# Nanobody substitutions against a DUF4936 domain-containing protein

A loop glutamate, approached by aromatic, basic and acidic side chains of the starting nanobody, is the most distinctive residue of this site. The target is a DUF4936 domain-containing protein from Oxalobacteraceae, possibly one domain of it.

Target sequence: MDLYIYYRVRAQHANTLLGKLRALQLVLQAQHGVRPGLKRRPIEKDGLQTWMEIYEHLAPEAADHFLQALASAGAAAGIDTLIDGERHVERFEDVAVCA

Starting nanobody: EVQLVESGGGLVQPGGSLRLSCAASGFTFGFFDVIHWVRRAPGKGEELVARIYLFTGNTYYADSVKGRFTISADISKNTAYLQMNSLRVEDTAVYYCARDANVISGGVYRQSIDHWGQGTLVTVSS

This is the structural model for those sequences.
């Protein structure tokens, strides 16, 4: 199972948030075995950027525990004040291919 | 802060029409959010009236309102709507909108319905 987490970031907070997220993602990778990613839409409007955190290789039954750990770690790292509004969570799995 | 705000309720005669609005304040709707309209009549429990799946535009309606009510959304305005036509006395209720979403906010992961508005009163009487 893969998690896609997206939100808006004001441009003035982007560099600080990037540093905090990179550090946080390394810790979460070590603790949970996820493969982290971080992407941004190439288009910025009115000083707002859209960011996407990606976490791959989760067991489906582990997703809720991981999401709570991610939320707690983010708050402890102080990223909530750098994000404009809420972080939206979407869950995806590989599409099965019949042989 | 983060809230849903209902508006557009009022007093209307049977056969009349109203349009309710549900606006997101302090946040944006997510791609896969589901918006619900729910109503509570005096002395009665809650009834799901309509829902819209924002990604697909697919809709659901309670049998009691099919053909009379239409749910829609304008994602660019972070607003959902309920158009109510051919209103009946039994449609009298407080109408609430709610969001079914998965979000992280304030150090907490929340799933299922996590936002409710304050409601808007619709009174249908002659």
């Amino acid at each position: 199972m893969d998690l896609y987490i997206y939100y808006r970031v004001r441009a003035q907070h982007a560099n600080t948030l990037l540093g905090k997220l990179r550090a946080l993602q390394l810790v979460l990778q070590a603790q949970h075995g996820v493969r982290p990613g971080l992407k941004r839409r190439p288009i910025e409007k009115d000083g707002l950027q859209t960011w996407m955190e990606i976490y791959e290789h989760l067991a489906p039954e582990a997703a809720d525990h991981f999401l709570q750990a991610l939320a707690s770690a983010g708050a402890a790292a102080g990223i909530d004040t750098l994000i404009d509004g809420e972080r939206h969570v979407e869950r995806f799995e590989d599409v099965a291919v019949c042989a | 802060e983060v809230q849903l705000v209902e508006s557009g309720g009022g007093l209307v005669q049977p056969g009349g029409s109203l349009r309710l609005s549900c606006a997101a304040s302090g946040f944006t709707f997510g791609f896969f959010d589901v918006i619900h309209w729910v109503r509570r009549a005096p002395g009665k429990g809650e009834e799901l009236v309509a829902r819209i799946y924002l990604f697909t535009g697919n809709t659901y309606y309670a049998d009691s309102v099919k053909g009379r009510f239409t749910i829609s959304a304008d994602i660019s305005k972070n607003t959902a709507y309920l158009q109510m036509n051919s209103l009946r006395v039994e449609d009298t209720a407080v109408y609430y909108c709610a969001r079914d979403a998965n979000v992280i906010s304030g150090g907490v992961y929340r799933q299922s319905i996590d936002h409710w508005g304050q409601g808007t009163l619709v009174t249908v009487s002659s």

All structures and binding effects here are computed estimates that await experimental testing. Numbering is sequential along each chain, and every substitution is in the binder.

The glutamate, target E86, leads into a strand whose R87 and V89 pair with the backbone of the binder's CDR3. The starting design is the first running best.

## V103Y+G107I+H115F

This candidate is expected to hurt binding greatly. In the running best, binder V103 rests against target E86 and H88, the G107 backbone hydrogen-bonds to target Q68 and D80, and H115 bonds to E86. Phenylalanine cannot make that last bond, and the other substitutions add bulk, but without a reliable pose the cause stays open.

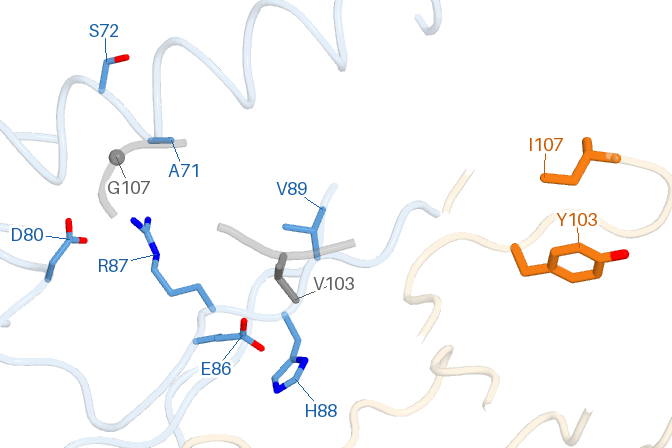
V103Y and G107I near target D80, E86 and H88, with old side chains gray, new ones orange and target residues blue. In every panel, a dashed line is a polar contact in that particular model; the text counts only contacts that most of the models share.

## T28M+Y109H

The pair is expected to hurt. Binder T28 bonds to target H88 through its backbone, while Y109 lies against target L67 and V89 and hydrogen-bonds to Q68 and R91. A smaller histidine may not span those partners, although the candidate cannot be placed with confidence and methionine may share the blame.

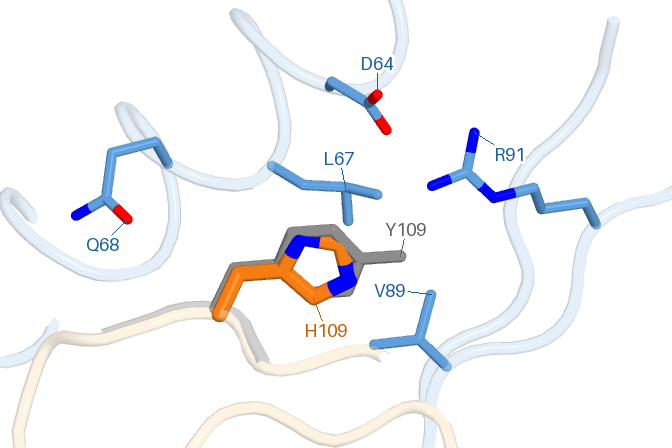
Y109H with target D64, L67, Q68, V89 and R91.

## T28D+S112Y

These substitutions are expected to help, and both enter the running best. Binder position 28 loses its bond to target H88, and neither new residue makes a steady contact. The pose shifts: binder F32 leaves target E90 for Y6, Y7 and R8, binder F27 leaves E86, and F31 loses its backbone bond to Y6. Contacts at the substituted positions do not explain the gain.

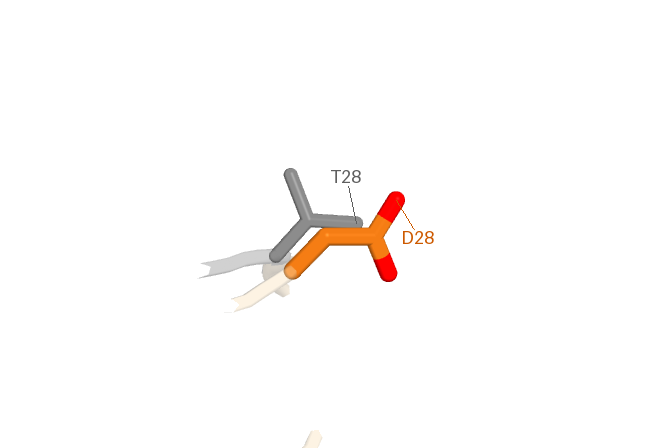
T28D, with no target residue close enough to draw.

## F55L+I104L

Introducing both leucines is expected to hurt severely. Binder F55 covers target Y6, R41 and T50, and I104 sits among target L70, A71, R87 and V89, between helix and strand. Leucine preserves hydrophobicity, so shape probably matters at one or both positions. No dependable pose emerges to show which.

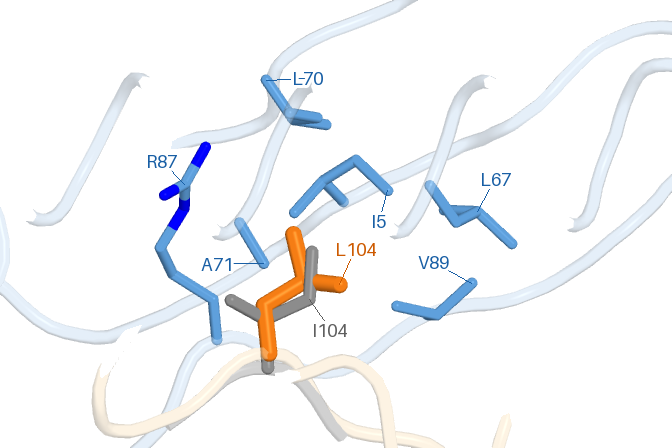
I104L among target L70, A71, R87 and V89.

## F31E

F31E is expected to help and is carried forward. The CDR1 phenylalanine only leans on target R8, whereas glutamate forms salt bridges with R8 and R41. Charge complementarity with this basic patch is the likely reason.

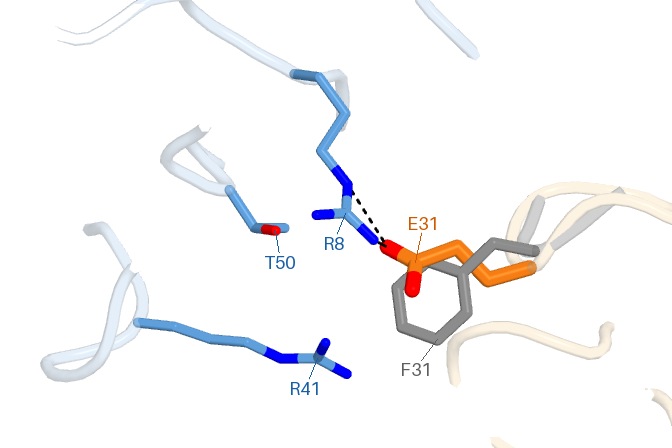
F31E with target R8, R41 and T50.

## T56N

Asparagine here is expected to hurt greatly. Binder T56, in CDR2, touches target E90 and hydrogen-bonds to it. The longer amide may fit that carboxylate less well than a short hydroxyl does, though the candidate's pose is too uncertain to tell.

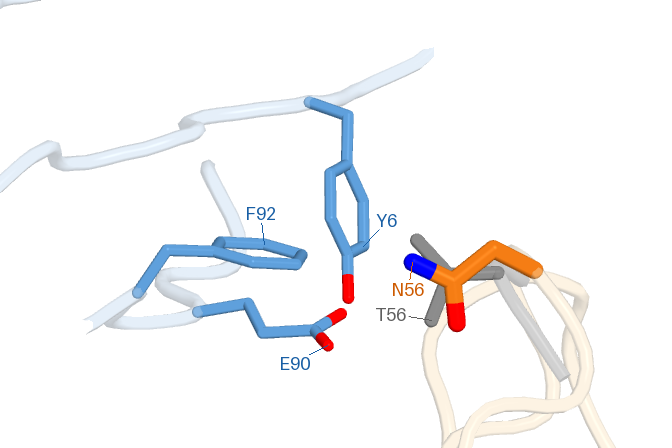
T56N with target Y6, E90 and F92.

## Y53H

This substitution is also expected to hurt badly. Binder Y53 lies against target E90, and the histidine candidate has no trustworthy pose. The larger ring plausibly supplies packing surface that histidine lacks.

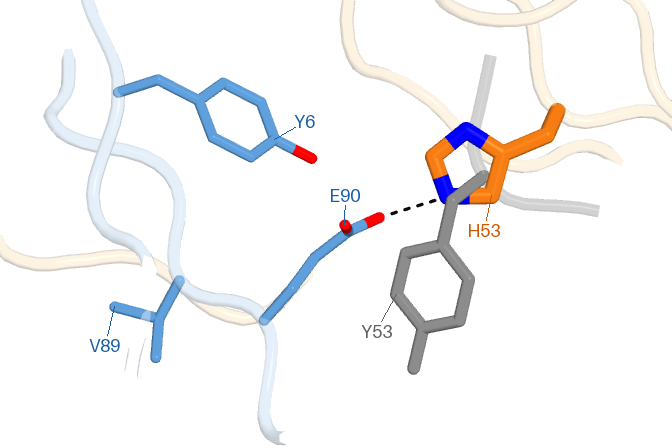
Y53H with target Y6, V89 and E90.

## G30D+T56S

Together these are expected to help, giving a new running best. Binder G30 has no steady contact, but D30 forms a salt bridge with target R8. S56 keeps the hydrogen bond to target E90 without threonine's packing, and binder F55 loses target R41 and T50. The new salt bridge is a plausible source of the gain, but neither substitution is tested alone.

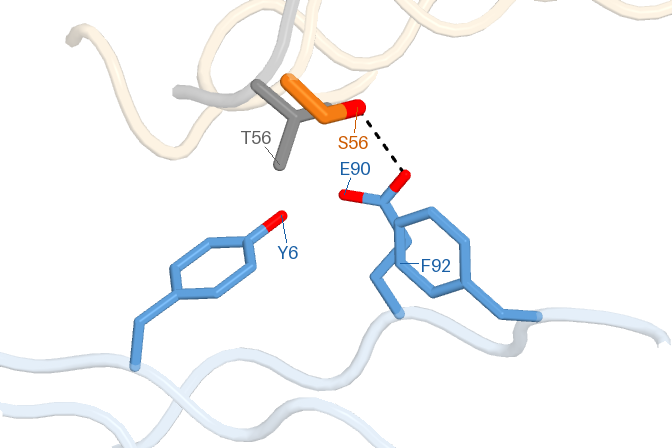
T56S with target Y6, E90 and F92.

## F55Y+V103D

The combination is expected to hurt substantially. Binder Y55 keeps target Y6 and adds M52. D103 bonds to the target R87 backbone but gives up valine's contact with H88 and puts a negative charge beside E86. Among other shifts, binder N102 loses its backbone pairing with target V89. Repulsion and disturbed pairing may outweigh the added contacts.

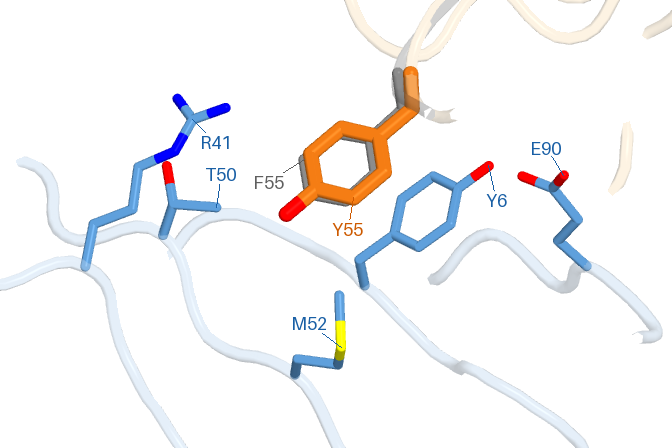
F55Y with target Y6, R41, T50 and M52.

## S56R+V103K

These basic residues are expected to hurt greatly. Binder K103 retains valine's contacts and adds a salt bridge to target E86. R56 lies against target Y4 and F92, abandoning serine's hydrogen bond to E90. That loss, or the difficulty of fitting long side chains, may override the favorable charge.

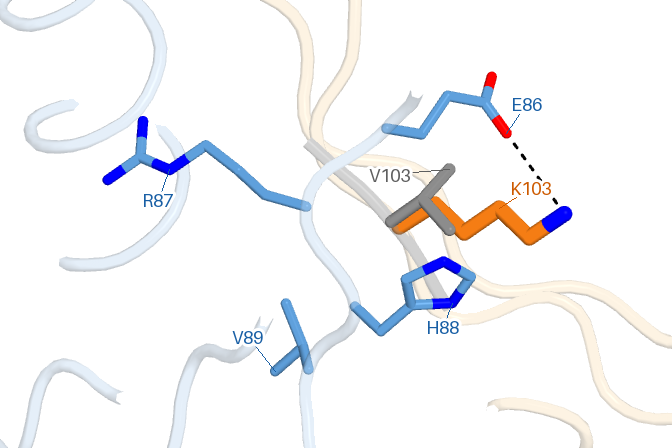
V103K with target E86, R87, H88 and V89.

## Y53N+S56T

This candidate is expected to hurt by a wide margin. Binder N53 trades ring packing for a hydrogen bond to target E90, while position 56 and binder N58 lose their bonds to it. Binder E31 also loses its salt bridge to target R8. Since threonine serves at 56 in earlier designs, suspicion falls on removing the tyrosine, consistent with Y53H.

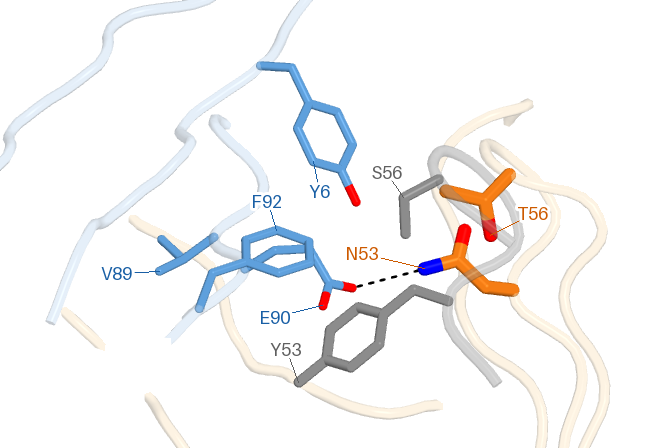
Y53N and S56T with target Y6, V89, E90 and F92.

## D28T

Restoring threonine is expected to make little difference, so the running best keeps D28. Neither residue contacts the target steadily here. This suggests that S112Y drives the gain of T28D+S112Y, although nearby positions have since changed.

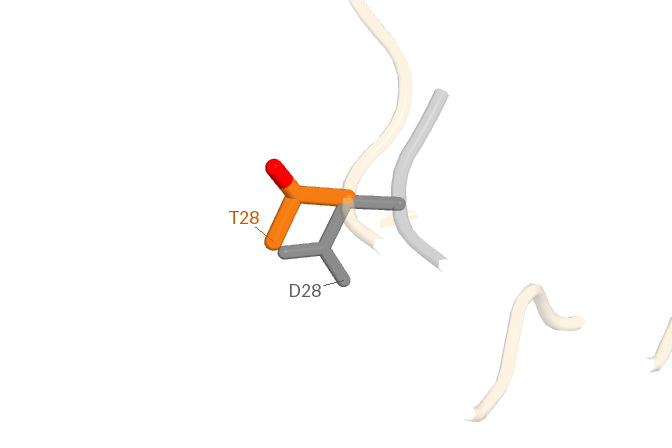
D28T, with no target residue near enough to appear.

## V34I+D100G+N102V

The trio is expected to help and becomes the running best. Binder V102 keeps the backbone pairing with target V89 and adds packing against it, as suits a hydrophobic, strand-favoring residue. Positions 34 and 100 have no steady contact before or after, but could influence loop shape.

Elsewhere, binder V103 gains contact with target R87, G106 bonds to target D80 and Y112 to E86, while Y109 loses V89. No single substitution can take the credit.

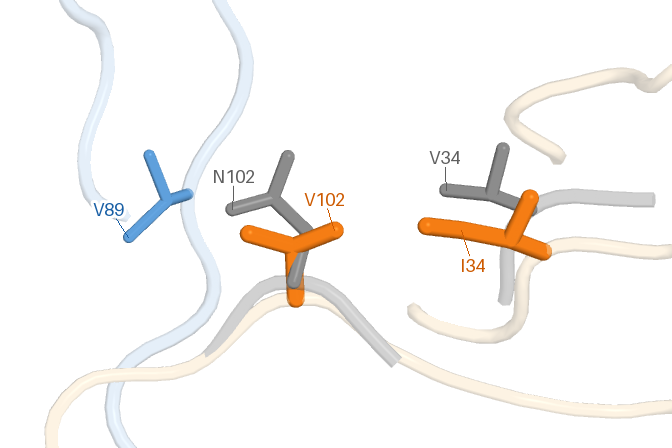
N102V and V34I, with target V89.

## F32Y+Y112W

Enlarging both aromatics is expected to hurt severely. Binder Y32 keeps target Y6, Y7, R8 and H88 as neighbors, but loses phenylalanine's contact with T50 and the backbone bond to H88. W112 loses tyrosine's hydrogen bond to target E86. Either change could account for the decline.

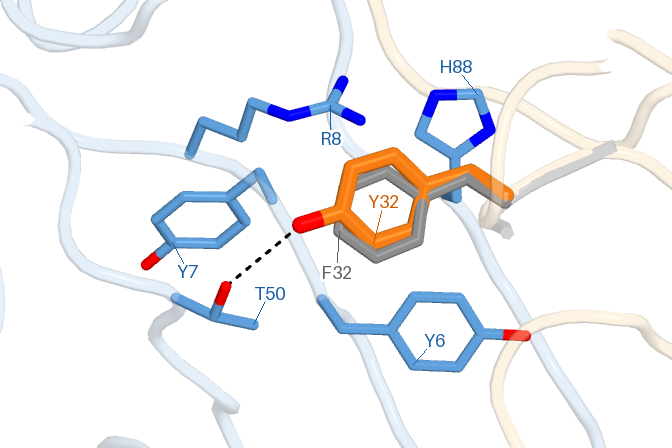
F32Y among target Y6, Y7, R8, T50 and H88.

## G106H

Binding is expected to stay about the same, and the running best retains glycine. Binder H106 preserves the backbone bond to target D80 and also rests against that residue. The extra contact appears to add little.

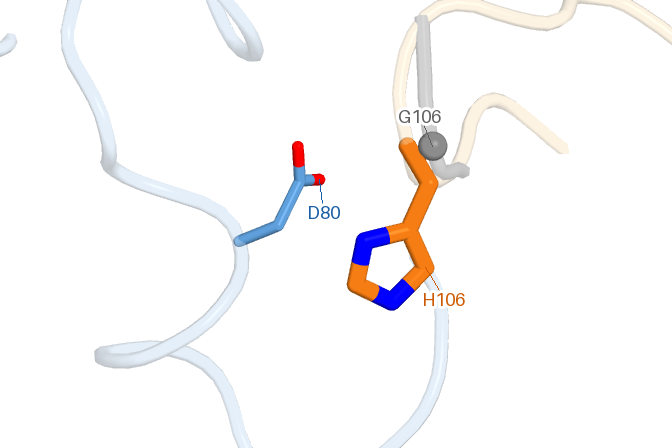
G106H beside target D80.

## V108H+Y112N

This pair is expected to hurt. Binder position 108 only grazes target Q68 and A71 with either side chain, whereas N112 loses the hydrogen bond to target E86. Losing the tyrosine is the likelier cause, though it is not isolated.

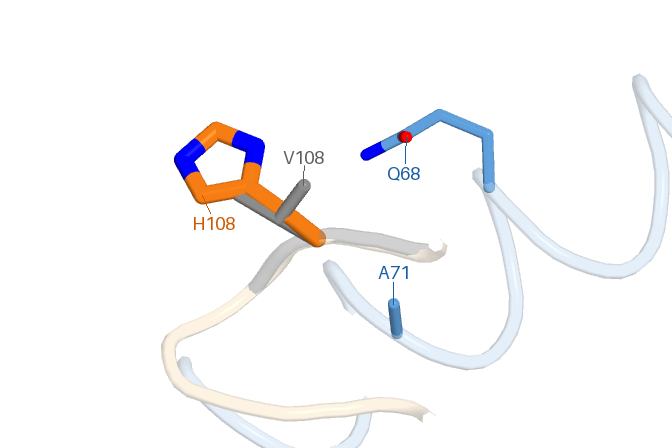
V108H with target Q68 and A71.

## T28D+G30D+F31E+V34I+T56S+D100G+N102V+S112Y

The best design overall carries these substitutions, which together are expected to help greatly relative to the start. Its interface is predicted with confidence.

Final sequence: EVQLVESGGGLVQPGGSLRLSCAASGFDFDEFDIIHWVRRAPGKGEELVARIYLFSGNTYYADSVKGRFTISADISKNTAYLQMNSLRVEDTAVYYCARGAVVISGGVYRQYIDHWGQGTLVTVSS

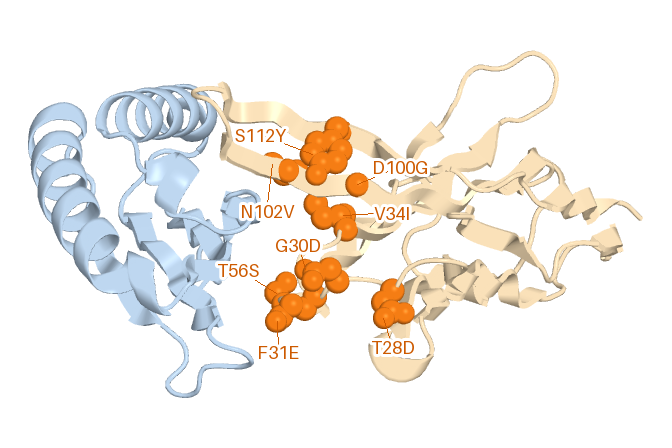
The whole complex, with the target pale blue, the binder pale orange and side chains that differ from the start as orange spheres.

## What the target wants from a binder

In CDR1, the predictions favor acidic residues facing target R8 and R41, most clearly at binder position 31 and probably at 30, with F32 set among target Y6, Y7, R8, T50 and H88. In CDR2, they favor surrounding target E90 with the Y53 ring, a small hydroxyl at 56 and N58, while F55 covers target Y6.

In CDR3, they favor the branched hydrophobic run V102, V103 and I104 along target E86 to V89, with backbone pairing intact. Binder Y109 reaches the target helix, and R110 and Y112 engage E86.

The clearest substitutions to avoid are histidine at 53 and asparagine at 56. Charged or bulky residues at 103 and replacements of F32, F55, I104, Y109 or Y112 also accompany weaker predicted binding, though only in combinations that leave their individual effects uncertain.